Target, a bacterial DUF2283 domain-containing protein: MAEIRVEQQRDDVYLVRVDEGDSSTEHRVTVTDEHVTRFGAGAEAERLLEASFRFLLERESKESILGRFELPVIARYFPEYPDEIRRRLSG

Starting nanobody: QVQLQESGGGLVQAGGSLRLSCATSTHSVRSLSTAWFRQAPGKEREFVAVLLANSDDRDYANSVKNRFTISRDNAKNTVYLQMNSLKPEDTAVYYCAADRRGIVSRSARRWDNWGQGTQVTVSS

Modelled complex:
Amino acid sequence: MAEIRVEQQRDDVYLVRVDEGDSSTEHRVTVTDEHVTRFGAGAEAERLLEASFRFLLERESKESILGRFELPVIARYFPEYPDEIRRRLSG
Amino acid sequence: QVQLQESGGGLVQAGGSLRLSCATSTHSVRSLSTAWFRQAPGKEREFVAVLLANSDDRDYANSVKNRFTISRDNAKNTVYLQMNSLKPEDTAVYYCAADRRGIVSRSARRWDNWGQGTQVTVSS
Repeated sequence: MAEIRVEQQRDDVYLVRVDEGDSSTEHRVTVTDEHVTRFGAGAEAERLLEASFRFLLERESKESILGRFELPVIARYFPEYPDEIRRRLSG
Repeated sequence: QVQLQESGGGLVQAGGSLRLSCATSTHSVRSLSTAWFRQAPGKEREFVAVLLANSDDRDYANSVKNRFTISRDNAKNTVYLQMNSLKPEDTAVYYCAADRRGIVSRSARRWDNWGQGTQVTVSS
């Protein structure tokens, strides 16, 4: 069971830590105000990122997720992401 | 289809440097996510580095961080892997891979476009 912690580093850059008890990974993700408007369904960047990483972990191990990327890359790689993440956040 | 051509492999002594090139004539490298993987004998392909499409974002395997640098030259339509401080354990066939969509994964199975590979051998 993964614990996901999100901390804003500066401006648009967020540190996401994924902890699975005996191991953890860190990911630096760029999330702009435009990204939050586009994908966030009214949620703040931190909640959008937590939901996004739960989405990713259903499809990738934490070790396979890149250590640095911009949020919209998720939608390019997984075309279902925009609709799915909006559904998860609008609950 | 993305067609990729690796070059720059060879034999080098430990502590040395080598630069690998990945060129394509079919697509703009600016619009591709490009990665390097390597495969040592008897092992599976292992992620080395990635440079994301339309971006300066890069990621590296922990084993090569601070020694290897991935970069893009749009004028030559080529992605490079600069390898410094080489060690015998860096010996492998190095493969270039590309993705047009953008990618979030280090897993080789998620990459569909591959070059032929170039051998790097690091002697002690």

The site centered on the target's loop residues Leu66 and Gly67, strand residues Arg68 and Phe69, and helical Val73, Ile74 and Tyr77, with polar Glu60 and Ser64 nearby. The binder reached it through CDR2 and CDR3. Numbering is sequential along each chain, not an antibody scheme. All structures and binding changes here are computational predictions, not observations.

## Mutant 1: D57Q/S105N

In the starting binder, Asp57 of CDR2 lay against target Arg68, and Ser105 of CDR3 hydrogen-bonded to target Glu60. Predicted binding with D57Q/S105N worsened sharply. No reliable binding mode emerged, so neither replacement could be singled out.

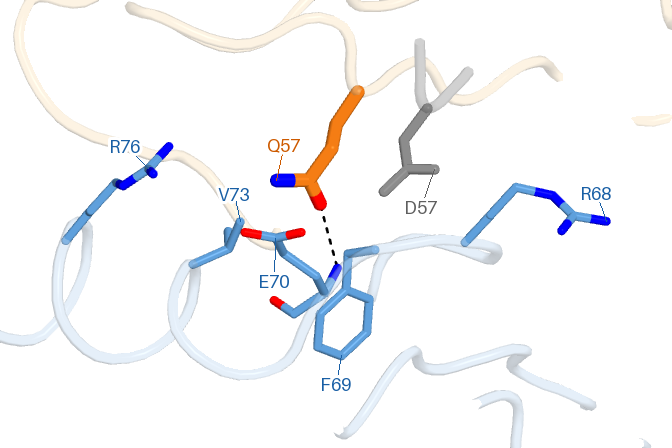
D57Q near target Arg68, Phe69 and Glu70, with the old side chain gray, the new one orange and target residues blue. These views use one predicted model apiece and draw its polar contacts as dashes; only those that persist from model to model count as bonds in the text.

## Mutant 2: D57I/V104M

Binder Asp57 touched Arg68, while Val104 sat against the target's Phe69, Val73, Ile74 and Tyr77 and made a backbone hydrogen bond with its Leu66. With D57I/V104M swapped in, the nanobody ended up a stronger predicted binder and became the current lead. Ile57 extended to target Phe69 and Glu70, and Met104 added packing on target Leu56 and Leu66. Greater nonpolar burial may have outweighed a lost hydrogen bond from binder Ser107 to target Ser64.

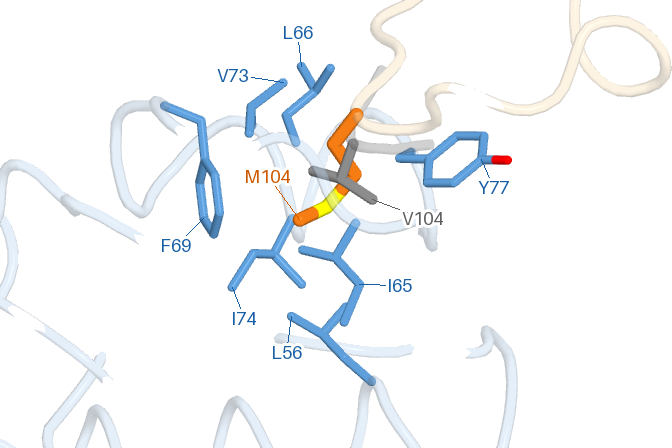
V104M among target Leu56, Leu66, Phe69, Val73, Ile74 and Tyr77.

## Mutant 3: N54D/M104V

Binder Asn54 in CDR2 had no lasting target contact, whereas Met104 reached across the hydrophobic patch to target Leu56. Versus the current lead, N54D/M104V was predicted to bind about equally well and was not adopted. Asp54 stayed clear of the target, and Val104 kept the central contacts, suggesting that methionine's extra reach was dispensable.

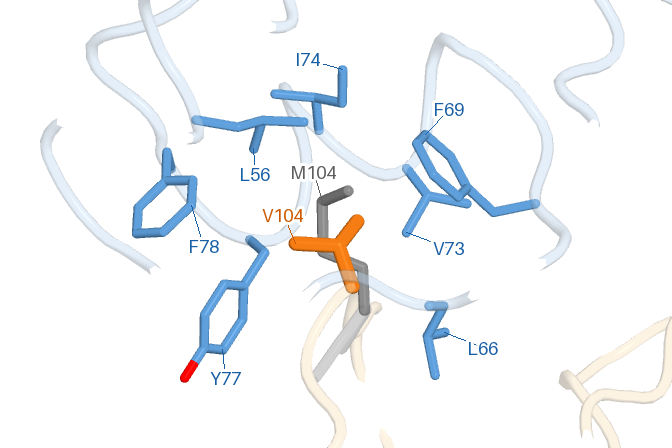
M104V beside target Leu56, Phe69, Val73 and Ile74.

## Mutant 4: N54D/I57D

Binder Asn54 stood free of the target, and Ile57 lay along target Arg68, Phe69 and Glu70. In modelled binding, N54D/I57D made the binder far inferior to the current lead. Asp57 only grazed Arg68. Since N54D had been tolerated in mutant 3, the lost isoleucine packing was the likelier cause.

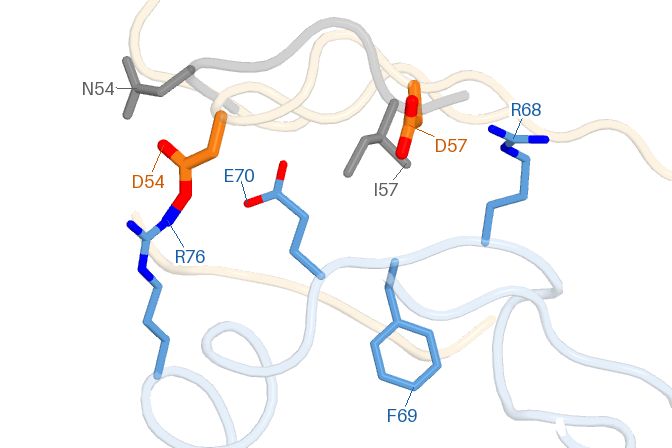
I57D and N54D, with target Arg68, Phe69 and Glu70.

## Mutant 5: I57D/I103V

Binder Ile57 covered the target strand, and Ile103 in CDR3 leaned on target Tyr77. Against the current lead, I57D/I103V lost on predicted binding. Asp57 formed a salt bridge with Arg68, but Val103 moved to target Leu66, and binder Val50 and Leu52 lost their hydrophobic partners. New polar contacts apparently did not repay that packing.

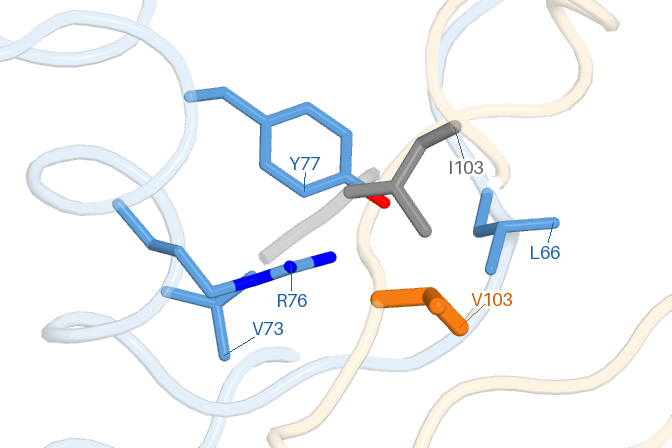
I103V with target Leu66, Val73, Arg76 and Tyr77.

## Mutant 6: V29I/W111F

Neither binder Val29 in CDR1 nor Trp111 in CDR3 touched the target consistently. Computed binding with V29I/W111F fell steeply. The new residues also stayed off the target, yet the binder shifted, its Leu52 leaving target Leu66 and Phe69 for Tyr77. One or both original residues may have supported the loops from within.

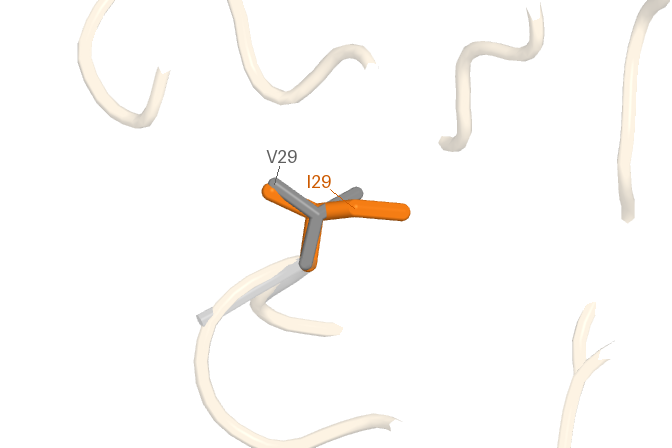
V29I, with the old binder laid onto the new pose and no target residue close enough to draw.

## Mutant 7: L52W/D59Q/R110K

Binder Leu52 rested on target Leu66 and Phe69, Asp59 hydrogen-bonded to the target's Gly67 backbone, and Arg110 engaged target Glu60 and Tyr77. Swapping in L52W/D59Q/R110K left a much weaker predicted binder, with no dependable placement on the target. Tryptophan's bulk, glutamine's length or the loss of arginine's guanidinium group could each have contributed.

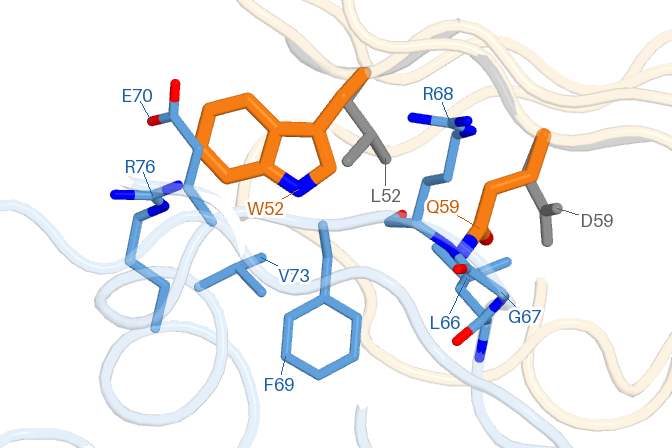
D59Q and L52W laid onto the earlier design's pose, near target Leu66, Gly67 and Phe69.

## Mutant 8: I57A/R58V

Binder Ile57 spanned target Arg68 to Glu70, while neighboring Arg58 just brushed Arg68. Versus the current lead, I57A/R58V was modelled as much the weaker binder. Val58 remained marginal and Ala57 lost touch with the target, probably because a methyl group offered neither reach nor charge.

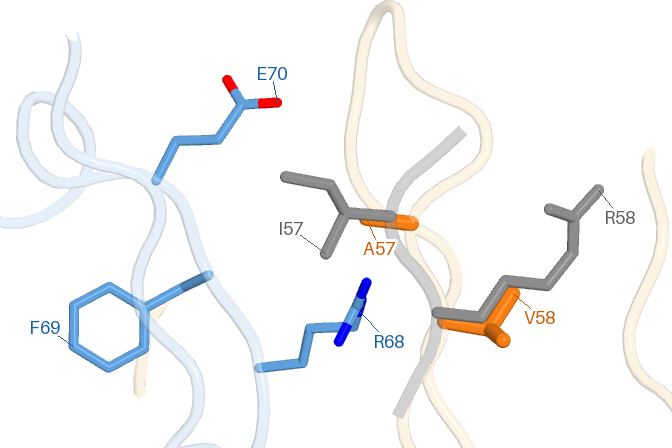
I57A and R58V beside target Arg68, Phe69 and Glu70.

## Mutant 9: I57D/D99I/A108P

Binder Ile57 packed along the target strand, while Asp99 and Ala108 in CDR3 had no stable contacts. I57D/D99I/A108P made the binder far inferior to the current lead in predicted binding. Asp57 paired with target Arg68, but Ile99 scarcely reached target Tyr77, and Pro108 touched nothing. Binder Leu52 lost target Leu66 and Arg110 lost its hydrogen bond to Tyr77, hinting at a poorer overall fit.

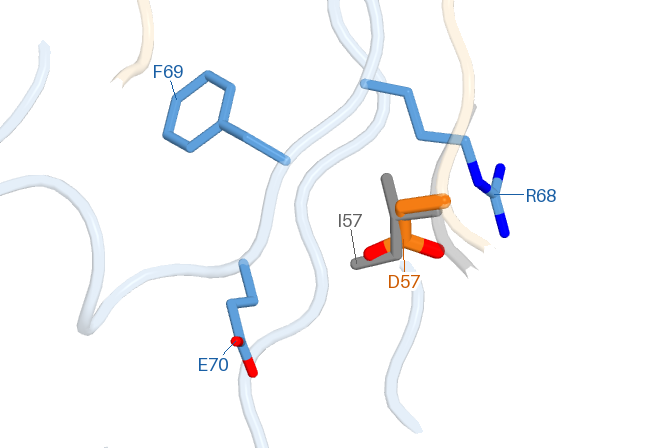
I57D next to target Arg68, Phe69 and Glu70.

## Mutant 10: S105Y/R106H

Binder Ser105 touched target Tyr77 in the current lead, and Arg106 shared a backbone hydrogen bond with target Ser64. Against that lead, S105Y/R106H came out behind on computed binding. His106 kept the bond, and Tyr105 gained broad contacts, including target Glu60, Ile65 and Phe78. However, binder Val50 left target Leu66 and Ile103 left Tyr77, so the ring may have displaced useful packing.

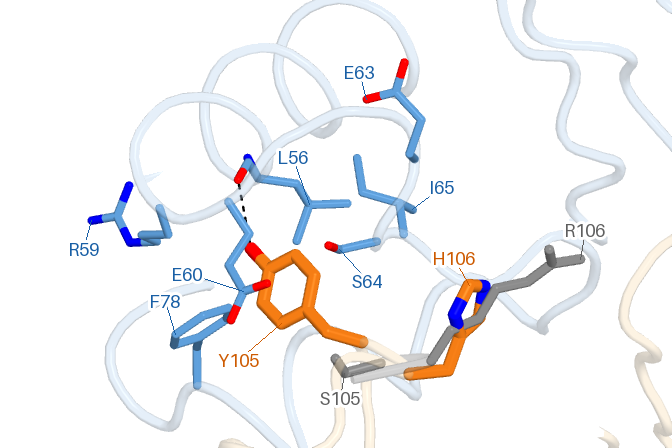
S105Y and R106H near target Glu60, Ser64, Ile65 and Phe78.

## Mutant 11: D99I/M104V

Binder Asp99 lacked a steady partner, and Met104 occupied the hydrophobic patch. Predicted binding with D99I/M104V improved, and this mutant, which retained Ile57, became the current lead. Ile99 packed on target Tyr77, while Val104 held target Phe69, Val73 and Ile74. M104V had looked neutral alongside N54D, so the gain probably came from a nonpolar side chain meeting the tyrosine ring.

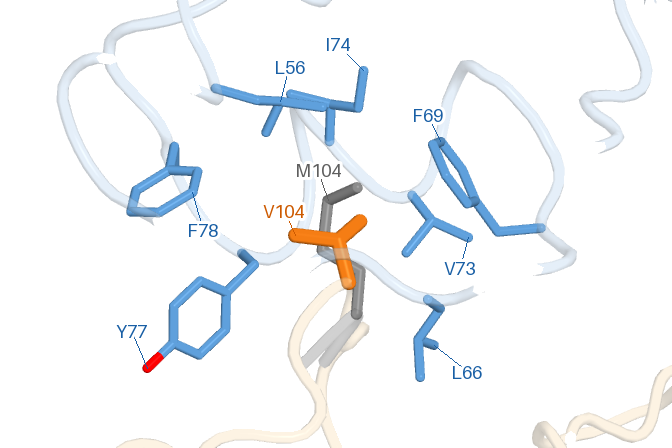
M104V among target Leu66, Phe69, Val73, Ile74 and Tyr77.

## Mutant 12: S28T/I57D/A108P

Binder Ser28 in CDR1 and Ala108 lay off the interface, and Ile57 covered the target strand. With S28T/I57D/A108P swapped in, the nanobody ended up a stronger predicted binder and became the current lead. Asp57 both packed and formed a salt bridge with target Arg68, despite the like charge of target Glu70 nearby. Thr28 and Pro108 made no steady contacts, though proline may have stiffened CDR3. This design differed from mutant 9 only by Thr28 and Val104, a context effect that the contacts did not fully explain.

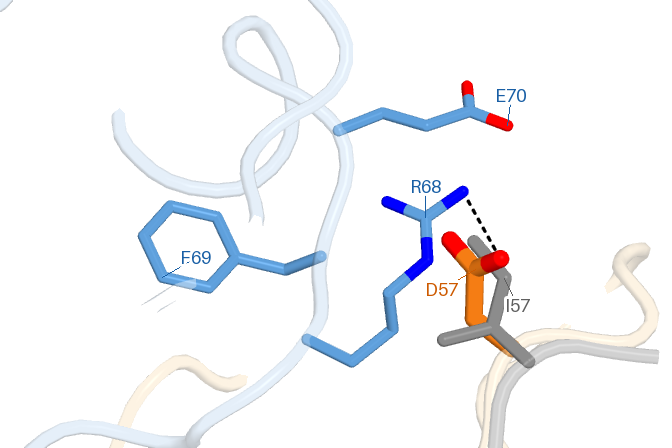
I57D with target Arg68, Phe69 and Glu70.

## Mutant 13: V104Y/S105N

Binder Val104 nestled against target Phe69, Val73 and Ile74, and Ser105 hydrogen-bonded to target Glu60. Versus the current lead, V104Y/S105N was predicted to be far weaker. Tyr104 stretched to Glu60 and Asn105 added bonds to target Ser64, but binder Leu52 and Ile99 lost their hydrophobic partners. The larger side chains presumably unseated the surrounding interface.

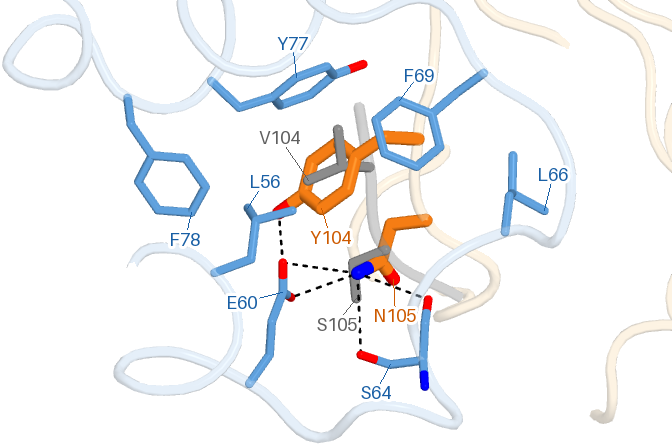
V104Y and S105N near target Glu60, Ser64, Phe69 and Tyr77.

## Mutant 14: L52F/I99T

Binder Leu52 contacted target Leu66 and Phe69, and Ile99 contacted target Tyr77. In computed binding, L52F/I99T left the binder well below the current lead. The model found no convincing complex. Crowding at 52, reduced hydrophobicity at 99, or both may have been responsible.

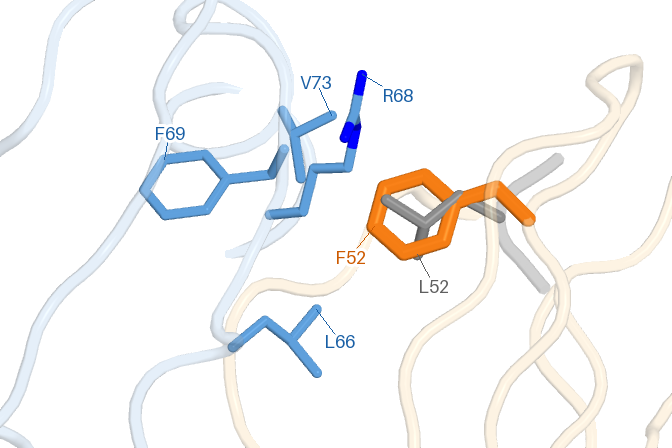
L52F beside target Leu66, Arg68, Phe69 and Val73.

## Mutant 15: R101Y/I103V

Binder Arg101 and Ile103 in CDR3 both leaned on target Tyr77. Against the current lead, R101Y/I103V lost heavily on predicted binding. Tyr101 moved to target Arg76, Val103 only skimmed target Leu66 and Val73, and binder Asp57 lost its salt bridge. Uncovering Tyr77 was a plausible cause.

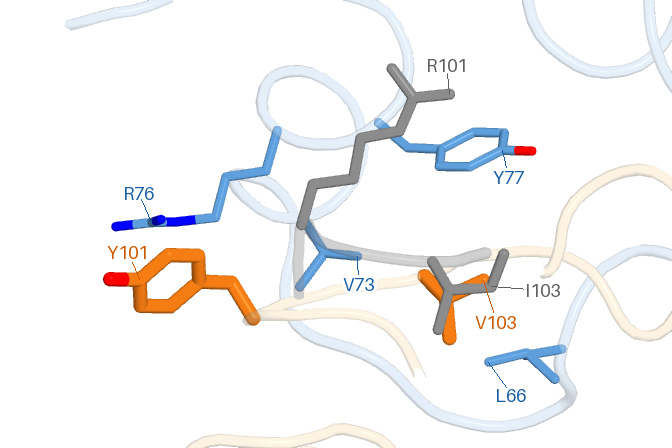
I103V and R101Y near target Leu66, Val73, Arg76 and Tyr77.

## Mutant 16: D59N/R110Y

Binder Asp59 hydrogen-bonded to the target's Gly67 backbone, while Arg110 engaged the target's Arg59 backbone, Glu60, Tyr77 and Phe78. Modelled binding with D59N/R110Y worsened greatly, and no trustworthy pose remained. Tyrosine could not supply the salt bridge to Glu60, though neutralizing Asp59 may also have mattered.

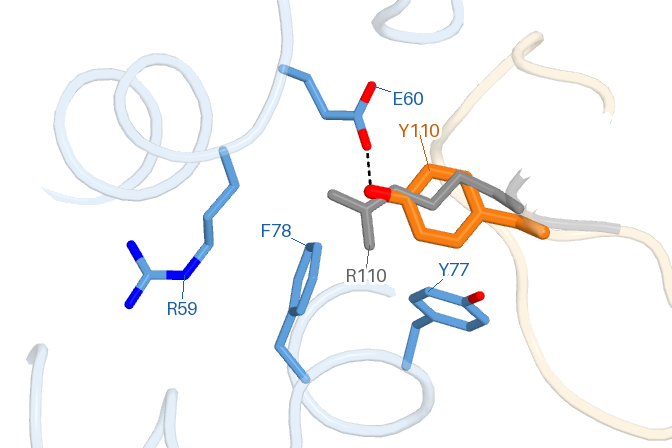
R110Y near target Arg59, Glu60, Tyr77 and Phe78.

## Mutant 17: L52V/V104A

Binder Leu52 and Val104 both pressed on target Phe69 and its hydrophobic neighbors. Swapping in L52V/V104A gave a far weaker predicted binder. Val52 touched only target Val73, and Ala104 kept just its backbone bond to target Leu66. The shorter side chains probably left the patch underfilled.

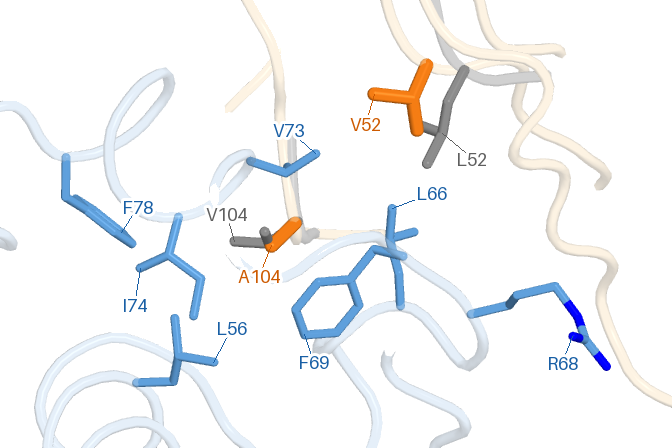
V104A and L52V around target Leu66, Phe69, Val73 and Ile74.

## What the predictions favor

The best design was mutant 12, predicted to bind far better than the start. It carried S28T/D99I/A108P, with positions 57 and 104 back at their original residues.

Final sequence: QVQLQESGGGLVQAGGSLRLSCATSTHTVRSLSTAWFRQAPGKEREFVAVLLANSDDRDYANSVKNRFTISRDNAKNTVYLQMNSLKPEDTAVYYCAAIRRGIVSRSPRRWDNWGQGTQVTVSS

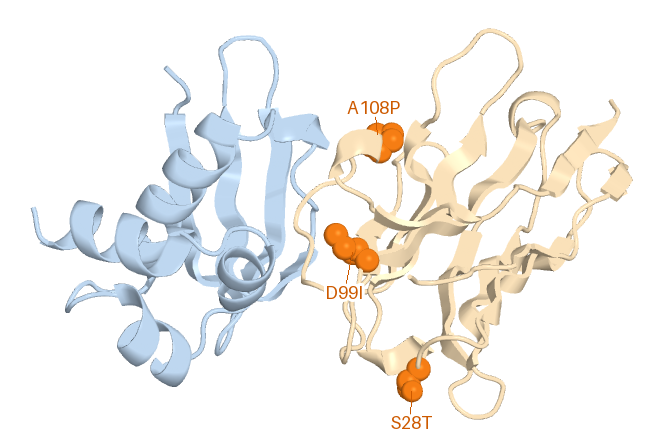
The whole final complex, with the target pale blue, the binder pale orange and side chains differing from the start as orange spheres.

The predictions favored medium-sized aliphatic side chains on the target's hydrophobic patch: binder Val50 and Leu52 on Leu66, and valine or methionine at 104 against Phe69, Val73 and Ile74. Target Tyr77 was best covered by binder Ile99, Arg101, Ile103 and Arg110.

Around this core, they favored binder Asp59 at the target's Gly67 backbone, a small Ser105 and a charged Arg110 at target Glu60, and backbone bonds from binder 104 and 106 to target Leu66 and Ser64. Binder position 57 could use isoleucine for packing or aspartate to pair with target Arg68, depending on the rest of the design.

Replacements arrived in groups, so individual verdicts remain tentative. Still, the predictions argued against aromatic rings at binder 52, 104 and 105, shorter side chains at 52 and 103, alanine at 57 or 104, and altering Asp59 with Arg110 or Val29 with Trp111. Extra contacts did not pay when they came at the expense of the central hydrophobic packing.